Amino acid changes in a nanobody designed against a Panacea domain protein

The target was an antitoxin SocA-like Panacea domain-containing protein.

Target sequence: MLKAIDVANFFIYLLSDKEDEENDLTNMKLNKLTYYAQGQFLKTNGKPLFSEGIEAWIHGPVVPSVYCEFKENKNNPIKDFSGDFDISKYTDEEKEVMLDVALDKGRYSASTLRDMTHKPGGPWAQRYNGNLHVAIPNELIREYFCKHDVLEPLELDLSDCEVIGHRDNDGYLVLPKEYDY

Starting nanobody, numbered sequentially along the chain: QVQLQESGGGLVQAGGSLRLSCATSTHTLSTYDMAWFRQAPGKEREFVAVLLPKNGITDYANSVKNRFTISRDNAKNTVYLQMNSLKPEDTAVYYCAANTKPVLYFYLNEGLNWGQGTQVTVSS

This is the structural model for those sequences.
Amino acid sequence: MLKAIDVANFFIYLLSDKEDEENDLTNMKLNKLTYYAQGQFLKTNGKPLFSEGIEAWIHGPVVPSVYCEFKENKNNPIKDFSGDFDISKYTDEEKEVMLDVALDKGRYSASTLRDMTHKPGGPWAQRYNGNLHVAIPNELIREYFCKHDVLEPLELDLSDCEVIGHRDNDGYLVLPKEYDY
Amino acid sequence: QVQLQESGGGLVQAGGSLRLSCATSTHTLSTYDMAWFRQAPGKEREFVAVLLPKNGITDYANSVKNRFTISRDNAKNTVYLQMNSLKPEDTAVYYCAANTKPVLYFYLNEGLNWGQGTQVTVSS
């Protein structure tokens, strides 16, 4: 079982971009991705991805240890791991879930991810109690992720719906501005 | 913008070894994340290995773990793929790729600068 910081480090590995000015991997975004990774792993593997609990804070679900580790970055993009990064630590099942989360949720801004976690009836909304930073139980998270398709496809099937985005000649996802909150 | 040239492919018997080379056009190879991909006939191009220069971090597709090793020589501006214990299913055109964008895009096989490829054929 991983520590939450191991999950955060894997997202830094996948999503950090040293030269892309549009990279927005902040402390807030990293915490939301860590939350989504726990929920998805609970759904697909029936057990927690990491050992730490998740709390309901004013801006959504937070893993306090991850928040505290990166609070010195403030709102700036995170580019460096916390401590040592060892890719051999992760199982294939763990990597697969974190890749799926990065693919689907990594395209959104921190504020968009926060708003998604505030959905009425969701785990955060059920537990949030102002300034108390109450725990969001893993079973509550698992039940929600099992009941809903929380992860969305990165690309759209053009046969039946509106095109939300496309890939450019270099393969990067390009979204219409009206969907880039 | 970086130009890539693969070499070292050829015909080899199962259980054999080959080392592929990827010569690059840049003297700043250490600033680029590097990867190897392969494409078998009738299949999509798939991820094989990635190397991050900053920390020397490497990762591999499950099908090649413990058999293939990615490495680099900054003095020669060259990336290598050492392929050991080769199997007929390793038969493919092998491509190297480089960029400074997030590592996720290597796993997605998207938006990368590619070399011309080098053919590896593994006979039974």

All structures and effects described here were predicted by computation, and none was measured.

The first mutant, L112V, was predicted to come out ahead of the starting design, and it became the incumbent. Neither leucine nor valine at this CDR3 position made steady contact with the target, so the smaller, branched side chain presumably acted indirectly, through the shift in pose that accompanied it. Nanobody Val103 gained packing against target Leu14, and nanobody Asn62 against target Asp92. Nanobody Leu104 moved its packing from target Leu14 to Leu15, while nanobody Tyr107 lost its hydrogen bond and packing with target Tyr13.

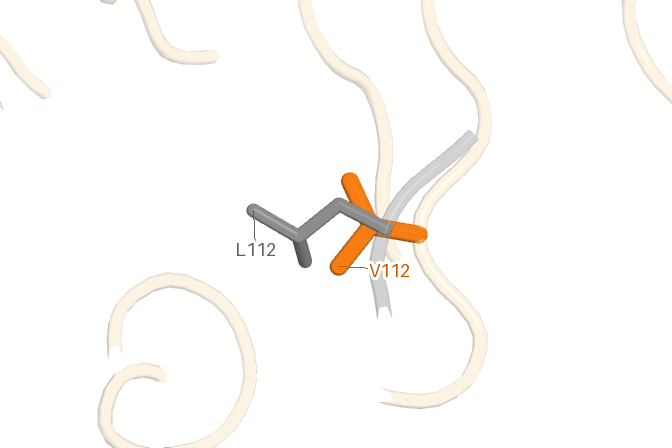
L112V with the old binder overlaid on the new pose, the old side chain gray and the new orange; target residues, blue in these close-ups, are too distant to appear. In every panel, a dashed line is a polar contact in that particular model; the discussion ignores those that don't recur across predictions.

For Y105W, modelling indicated impaired binding, and the incumbent was kept. The larger indole ring, like the tyrosine it replaced in CDR3, found no steady partner. The pose shifted and nanobody Val103 lost its packing on target Leu14, which may account for the decline.

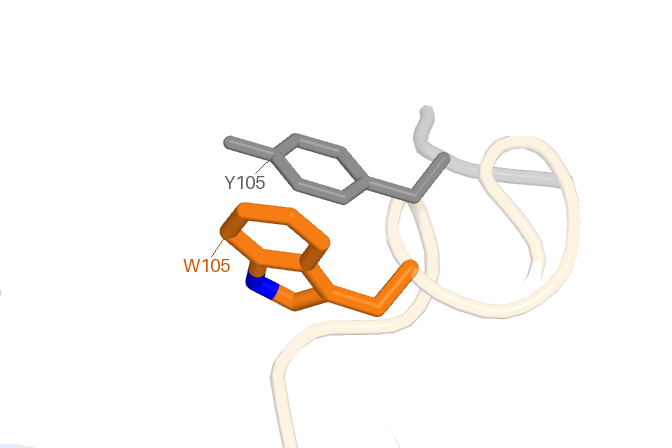
Y105W, with no target residue near enough to be drawn.

In terms of predicted binding, D33N/L108R was a large improvement, and it became the incumbent. In CDR1, Asp33 had made no steady contact, whereas Asn33 brushed target Asp17. Removing a negative charge near that acidic loop may have eased repulsion. In CDR3, Leu108 had packed against target Leu103, whereas Arg108 only grazed Ala102, Leu103, Gly106 and Arg107 of the target. The pose also moved. Such light contacts did not explain so large a gain, and neither change could be credited separately.

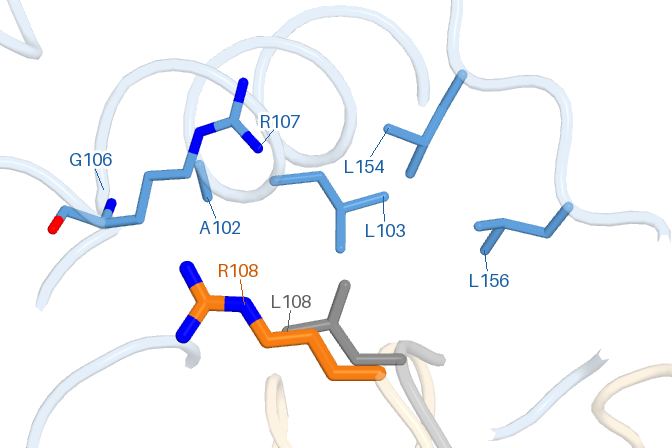
L108R beside target Ala102, Leu103, Gly106 and Arg107.

Compared with this incumbent, K54D/Y105W ranked lower for predicted binding and was discarded. Lys54 in CDR2 had formed a salt bridge with target Glu19. In the shifted pose Asp54 had no steady partner, and Trp105 only skimmed target Leu15. Replacing a positive charge with a negative one beside an acidic loop was a plausible cause, although the two changes were made together.

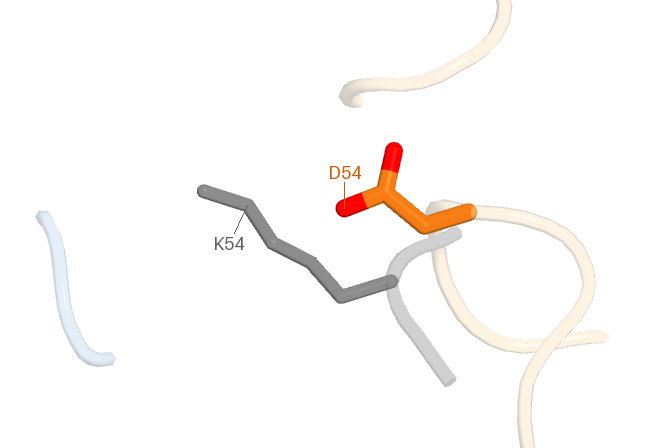
K54D with the old binder overlaid on the new pose, and no target residue close enough to show.

With Y105W/E110R, computed binding moved sharply downward. Trp105 packed against target Leu103, and Arg110, replacing a CDR3 glutamate without steady contacts, lightly touched target Asp157 and Leu158. As the pose shifted, nanobody Tyr107 regained its hydrogen bond to target Tyr13 and packed against Tyr13 and Leu14. However, nanobody Pro102 lost its packing on target Ser16, and nanobody Leu104 on target Leu15. The new contacts apparently did not compensate for displacing CDR3.

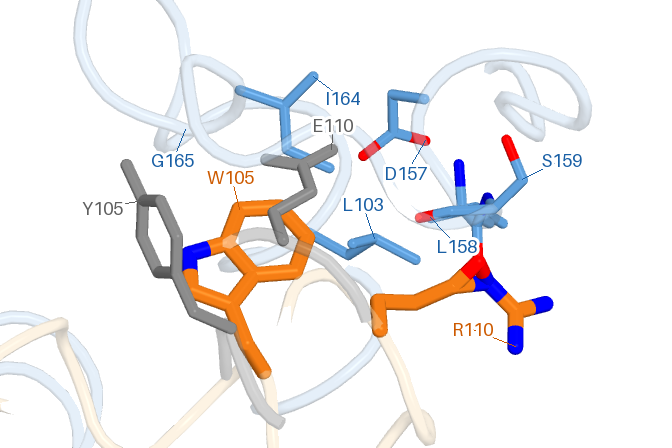
E110R and Y105W with target Leu103, Asp157 and Leu158, the old binder overlaid on the new pose.

Y105W/V112P was predicted to be a far worse binder than the incumbent. Neither position contacted the target steadily before or after, but the pose changed. Nanobody Tyr107 again engaged target Tyr13 and Leu14, while nanobody Pro102 and Val103 lost their packing on target Ser16 and Leu14, respectively. Proline restricts the backbone and lacks an amide hydrogen, so it may have distorted the base of CDR3.

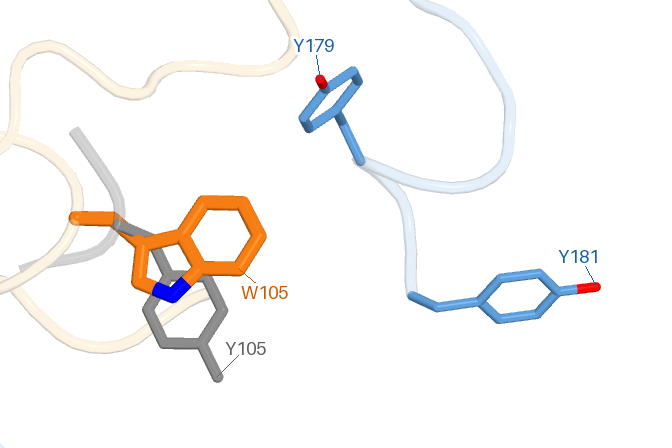
Y105W near target Tyr179 and Tyr181, the old binder overlaid on the new pose.

The mutant I57V/Y105W was expected to come out about level with the incumbent, which was retained. Valine is one methylene group smaller than isoleucine, yet at this CDR2 position it still packed against the aromatic cluster of target Tyr13, Phe81 and Phe85. Trp105 rested on target Leu15, and in the shifted pose nanobody Asp59 gained a hydrogen bond to target Tyr13. These additions brought no net benefit.

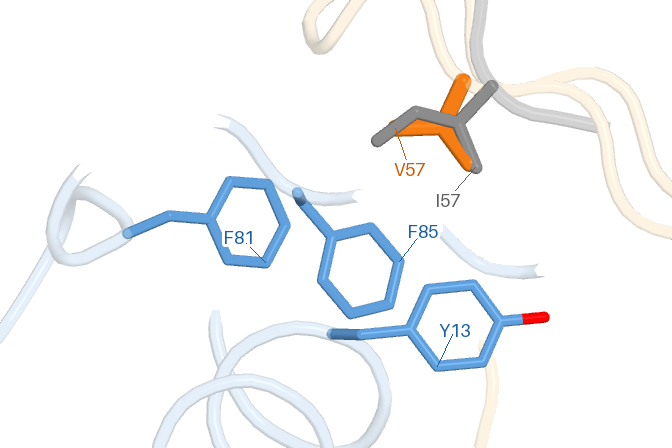
I57V against target Tyr13, Phe81 and Phe85.

Modelling Y105W alone, now in the presence of Asn33 and Arg108, gave essentially unaltered binding, and it was not adopted. Tryptophan packed against target Leu15, where tyrosine had made no steady contact. A change that had been unfavorable earlier was thus neutral in this background. This suggested that the losses in the recent double mutants came from K54D, E110R and V112P, either alone or in combination with the tryptophan.

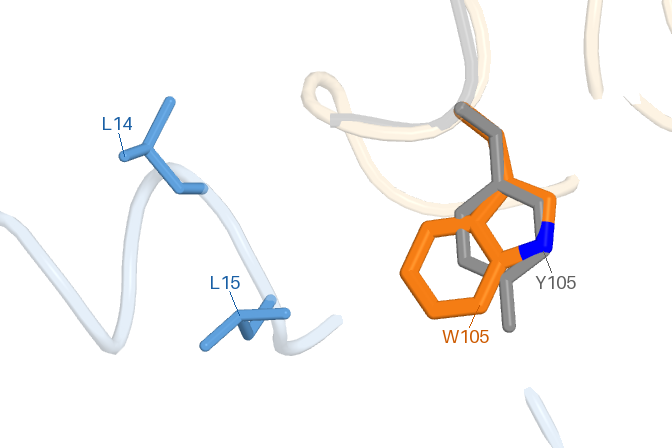
Y105W beside target Leu14 and Leu15.

For predicted binding, Y105W/N109S was a long step backward. Neither CDR3 position had a steady target contact before or after, but the pose shifted and nanobody Ile57 lost its packing on target Tyr13. Since Y105W alone had been neutral, suspicion fell on the serine or the combination. Asn109 may have helped to shape the loop, although the contacts did not establish this.

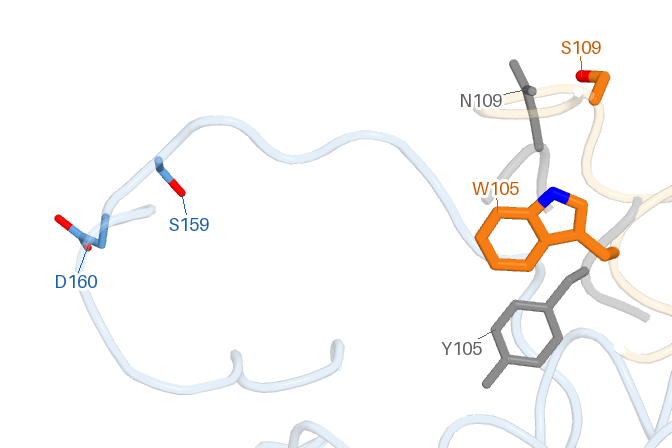
N109S and Y105W, with target Ser159 and Asp160.

Set against the incumbent, T31P/E110R ranked lower in the binding predictions. Position 31 in CDR1 had no steady contact as threonine or proline, while Arg110 packed on target Leu103. The rearrangement resembled that of the earlier Arg110 mutant. Nanobody Tyr107 engaged target Tyr13 and Leu14, but nanobody Pro102 lost target Ser16 and Asp17, and nanobody Leu104 lost target Leu15.

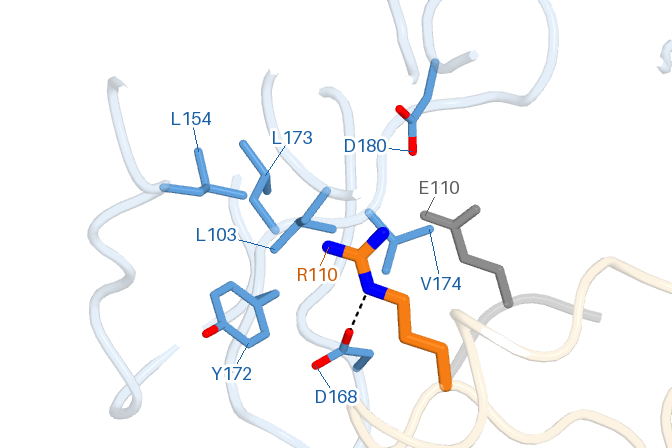
E110R with target Leu103 and other nearby residues, the old binder overlaid on the new pose.

V103P moved computed binding in neither direction to any clear extent, so Val103 was kept. Proline packed against target Tyr13 and Leu14 just as valine had. This CDR3 site evidently accepted either compact, nonpolar residue, and its backbone appeared to tolerate the proline ring.

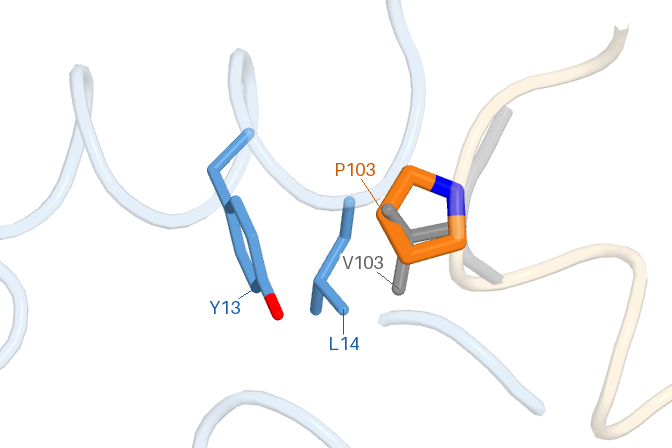
V103P against target Tyr13 and Leu14.

I57V/E110R was modelled as a much poorer binder than the incumbent. Val57 retained target Tyr13 and Phe85 but lost Phe81, and Arg110 had no steady partner. In the altered pose, nanobody Tyr107 and Arg108 gained packing on target Leu14 and Leu103, respectively, while nanobody Asn62 and Pro102 lost it on target Asp92 and Ser16. Every mutant containing Arg110 had now fared worse and lost the Ser16 contact, suggesting that the charge reversal disturbed the placement of CDR3.

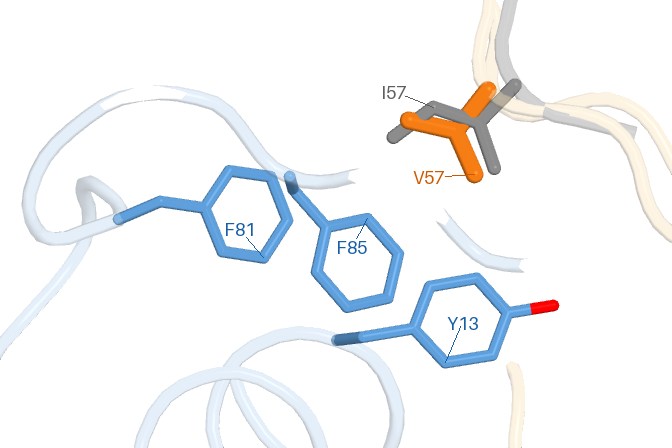
I57V with target Tyr13, Phe81 and Phe85.

On its own, T31P was expected to perform about as well as the incumbent, and it was not carried forward. The pose shifted, but neither residue made steady contact with the target. This neutrality further implicated E110R in the decline of T31P/E110R.

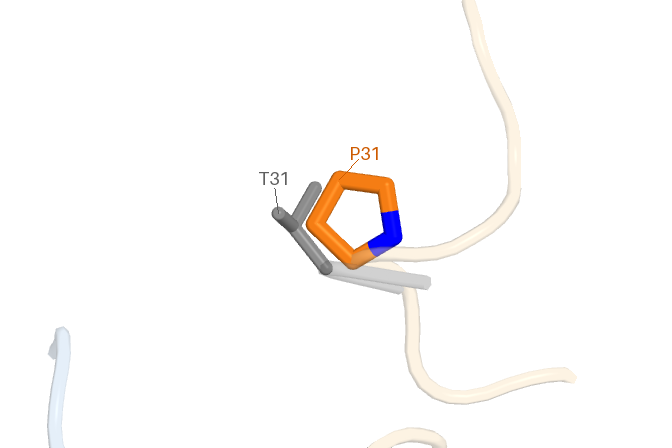
T31P with the old binder overlaid on the new pose, and no target residue within drawing distance.

The prediction for Y107N was severely impaired binding. Tyr107 in CDR3 had packed against Leu99 on a target helix, a nonpolar contact that a short, polar asparagine would be poorly suited to replace. The mutant could not be placed on the target with confidence, so its contacts were unknown, and the importance of the ring remained an inference.

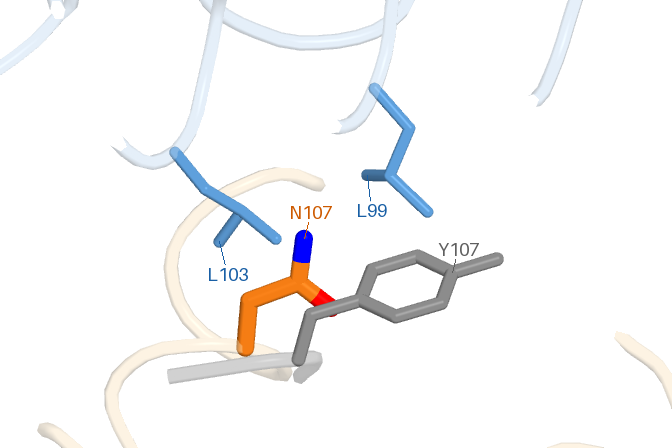
Y107N laid onto the incumbent's pose, near target Leu99 and Leu103.

V112P alone was a large step backward in predicted binding. Val112 had made no steady contact, whereas Pro112 packed against target Tyr181 in a shifted pose. The new contact did not explain the loss, but the result showed that proline was unfavorable here even without Trp105, consistent with an effect on the conformation of CDR3.

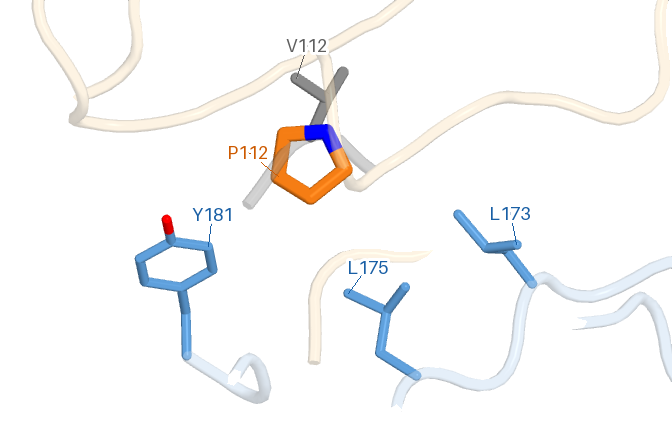
V112P with target Leu173, Leu175 and Tyr181, the old binder overlaid on the new pose.

The best design therefore carried D33N/L108R/L112V. It was predicted to bind far better than the starting nanobody, and its interface was modelled with confidence.

Final sequence: QVQLQESGGGLVQAGGSLRLSCATSTHTLSTYNMAWFRQAPGKEREFVAVLLPKNGITDYANSVKNRFTISRDNAKNTVYLQMNSLKPEDTAVYYCAANTKPVLYFYRNEGVNWGQGTQVTVSS

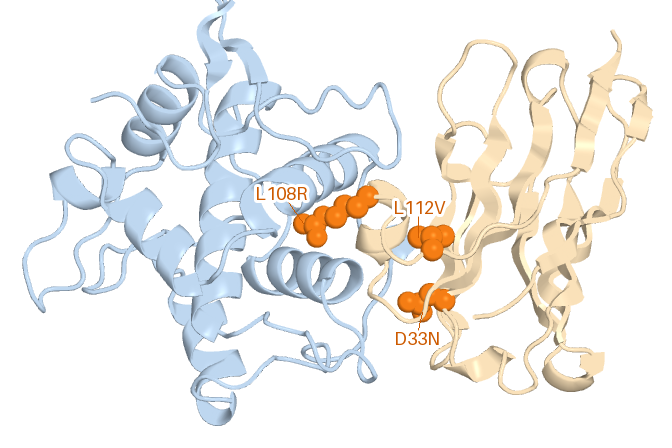
The final complex, with the target pale blue, the nanobody pale orange and the side chains that differ from the start as orange spheres.

Overall, the predictions favored nonpolar packing flanked by complementary charges. Nanobody Leu52 and Ile57 met target Tyr13, with Ile57 also reaching Phe81 and Phe85. In CDR3, Pro102 lay along target Leu15 to Asp17, and a compact residue at 103 covered target Tyr13 and Leu14. Nanobody Leu104 made a backbone hydrogen bond to target Leu14 and packed among Leu14, Leu15, Ala102 and Leu103, while nanobody Tyr107 supplied a large ring against target Leu99. The target's acidic loop was matched by lysines, with nanobody Lys54 pairing with Glu19 and Lys101 with Asp20 and Glu22. Nanobody Asp59 paired with target Lys95, and nanobody Asn62 and Lys65 engaged target Asp92. Several of these positions were never varied, so their roles rested on the modelled contacts alone.

The predictions also favored Asn33 together with Arg108, and the retention of Asn109, Glu110 and Val112, although these last three made no steady target contact. They argued against a small polar residue at nanobody position 107 and proline at 112 and, on the evidence of double mutants, against aspartate at 54, serine at 109 and arginine at 110. Tryptophan at 105 offered no advantage, and added contacts were of no predicted benefit when CDR3 lost its hold on target Leu14 to Asp17.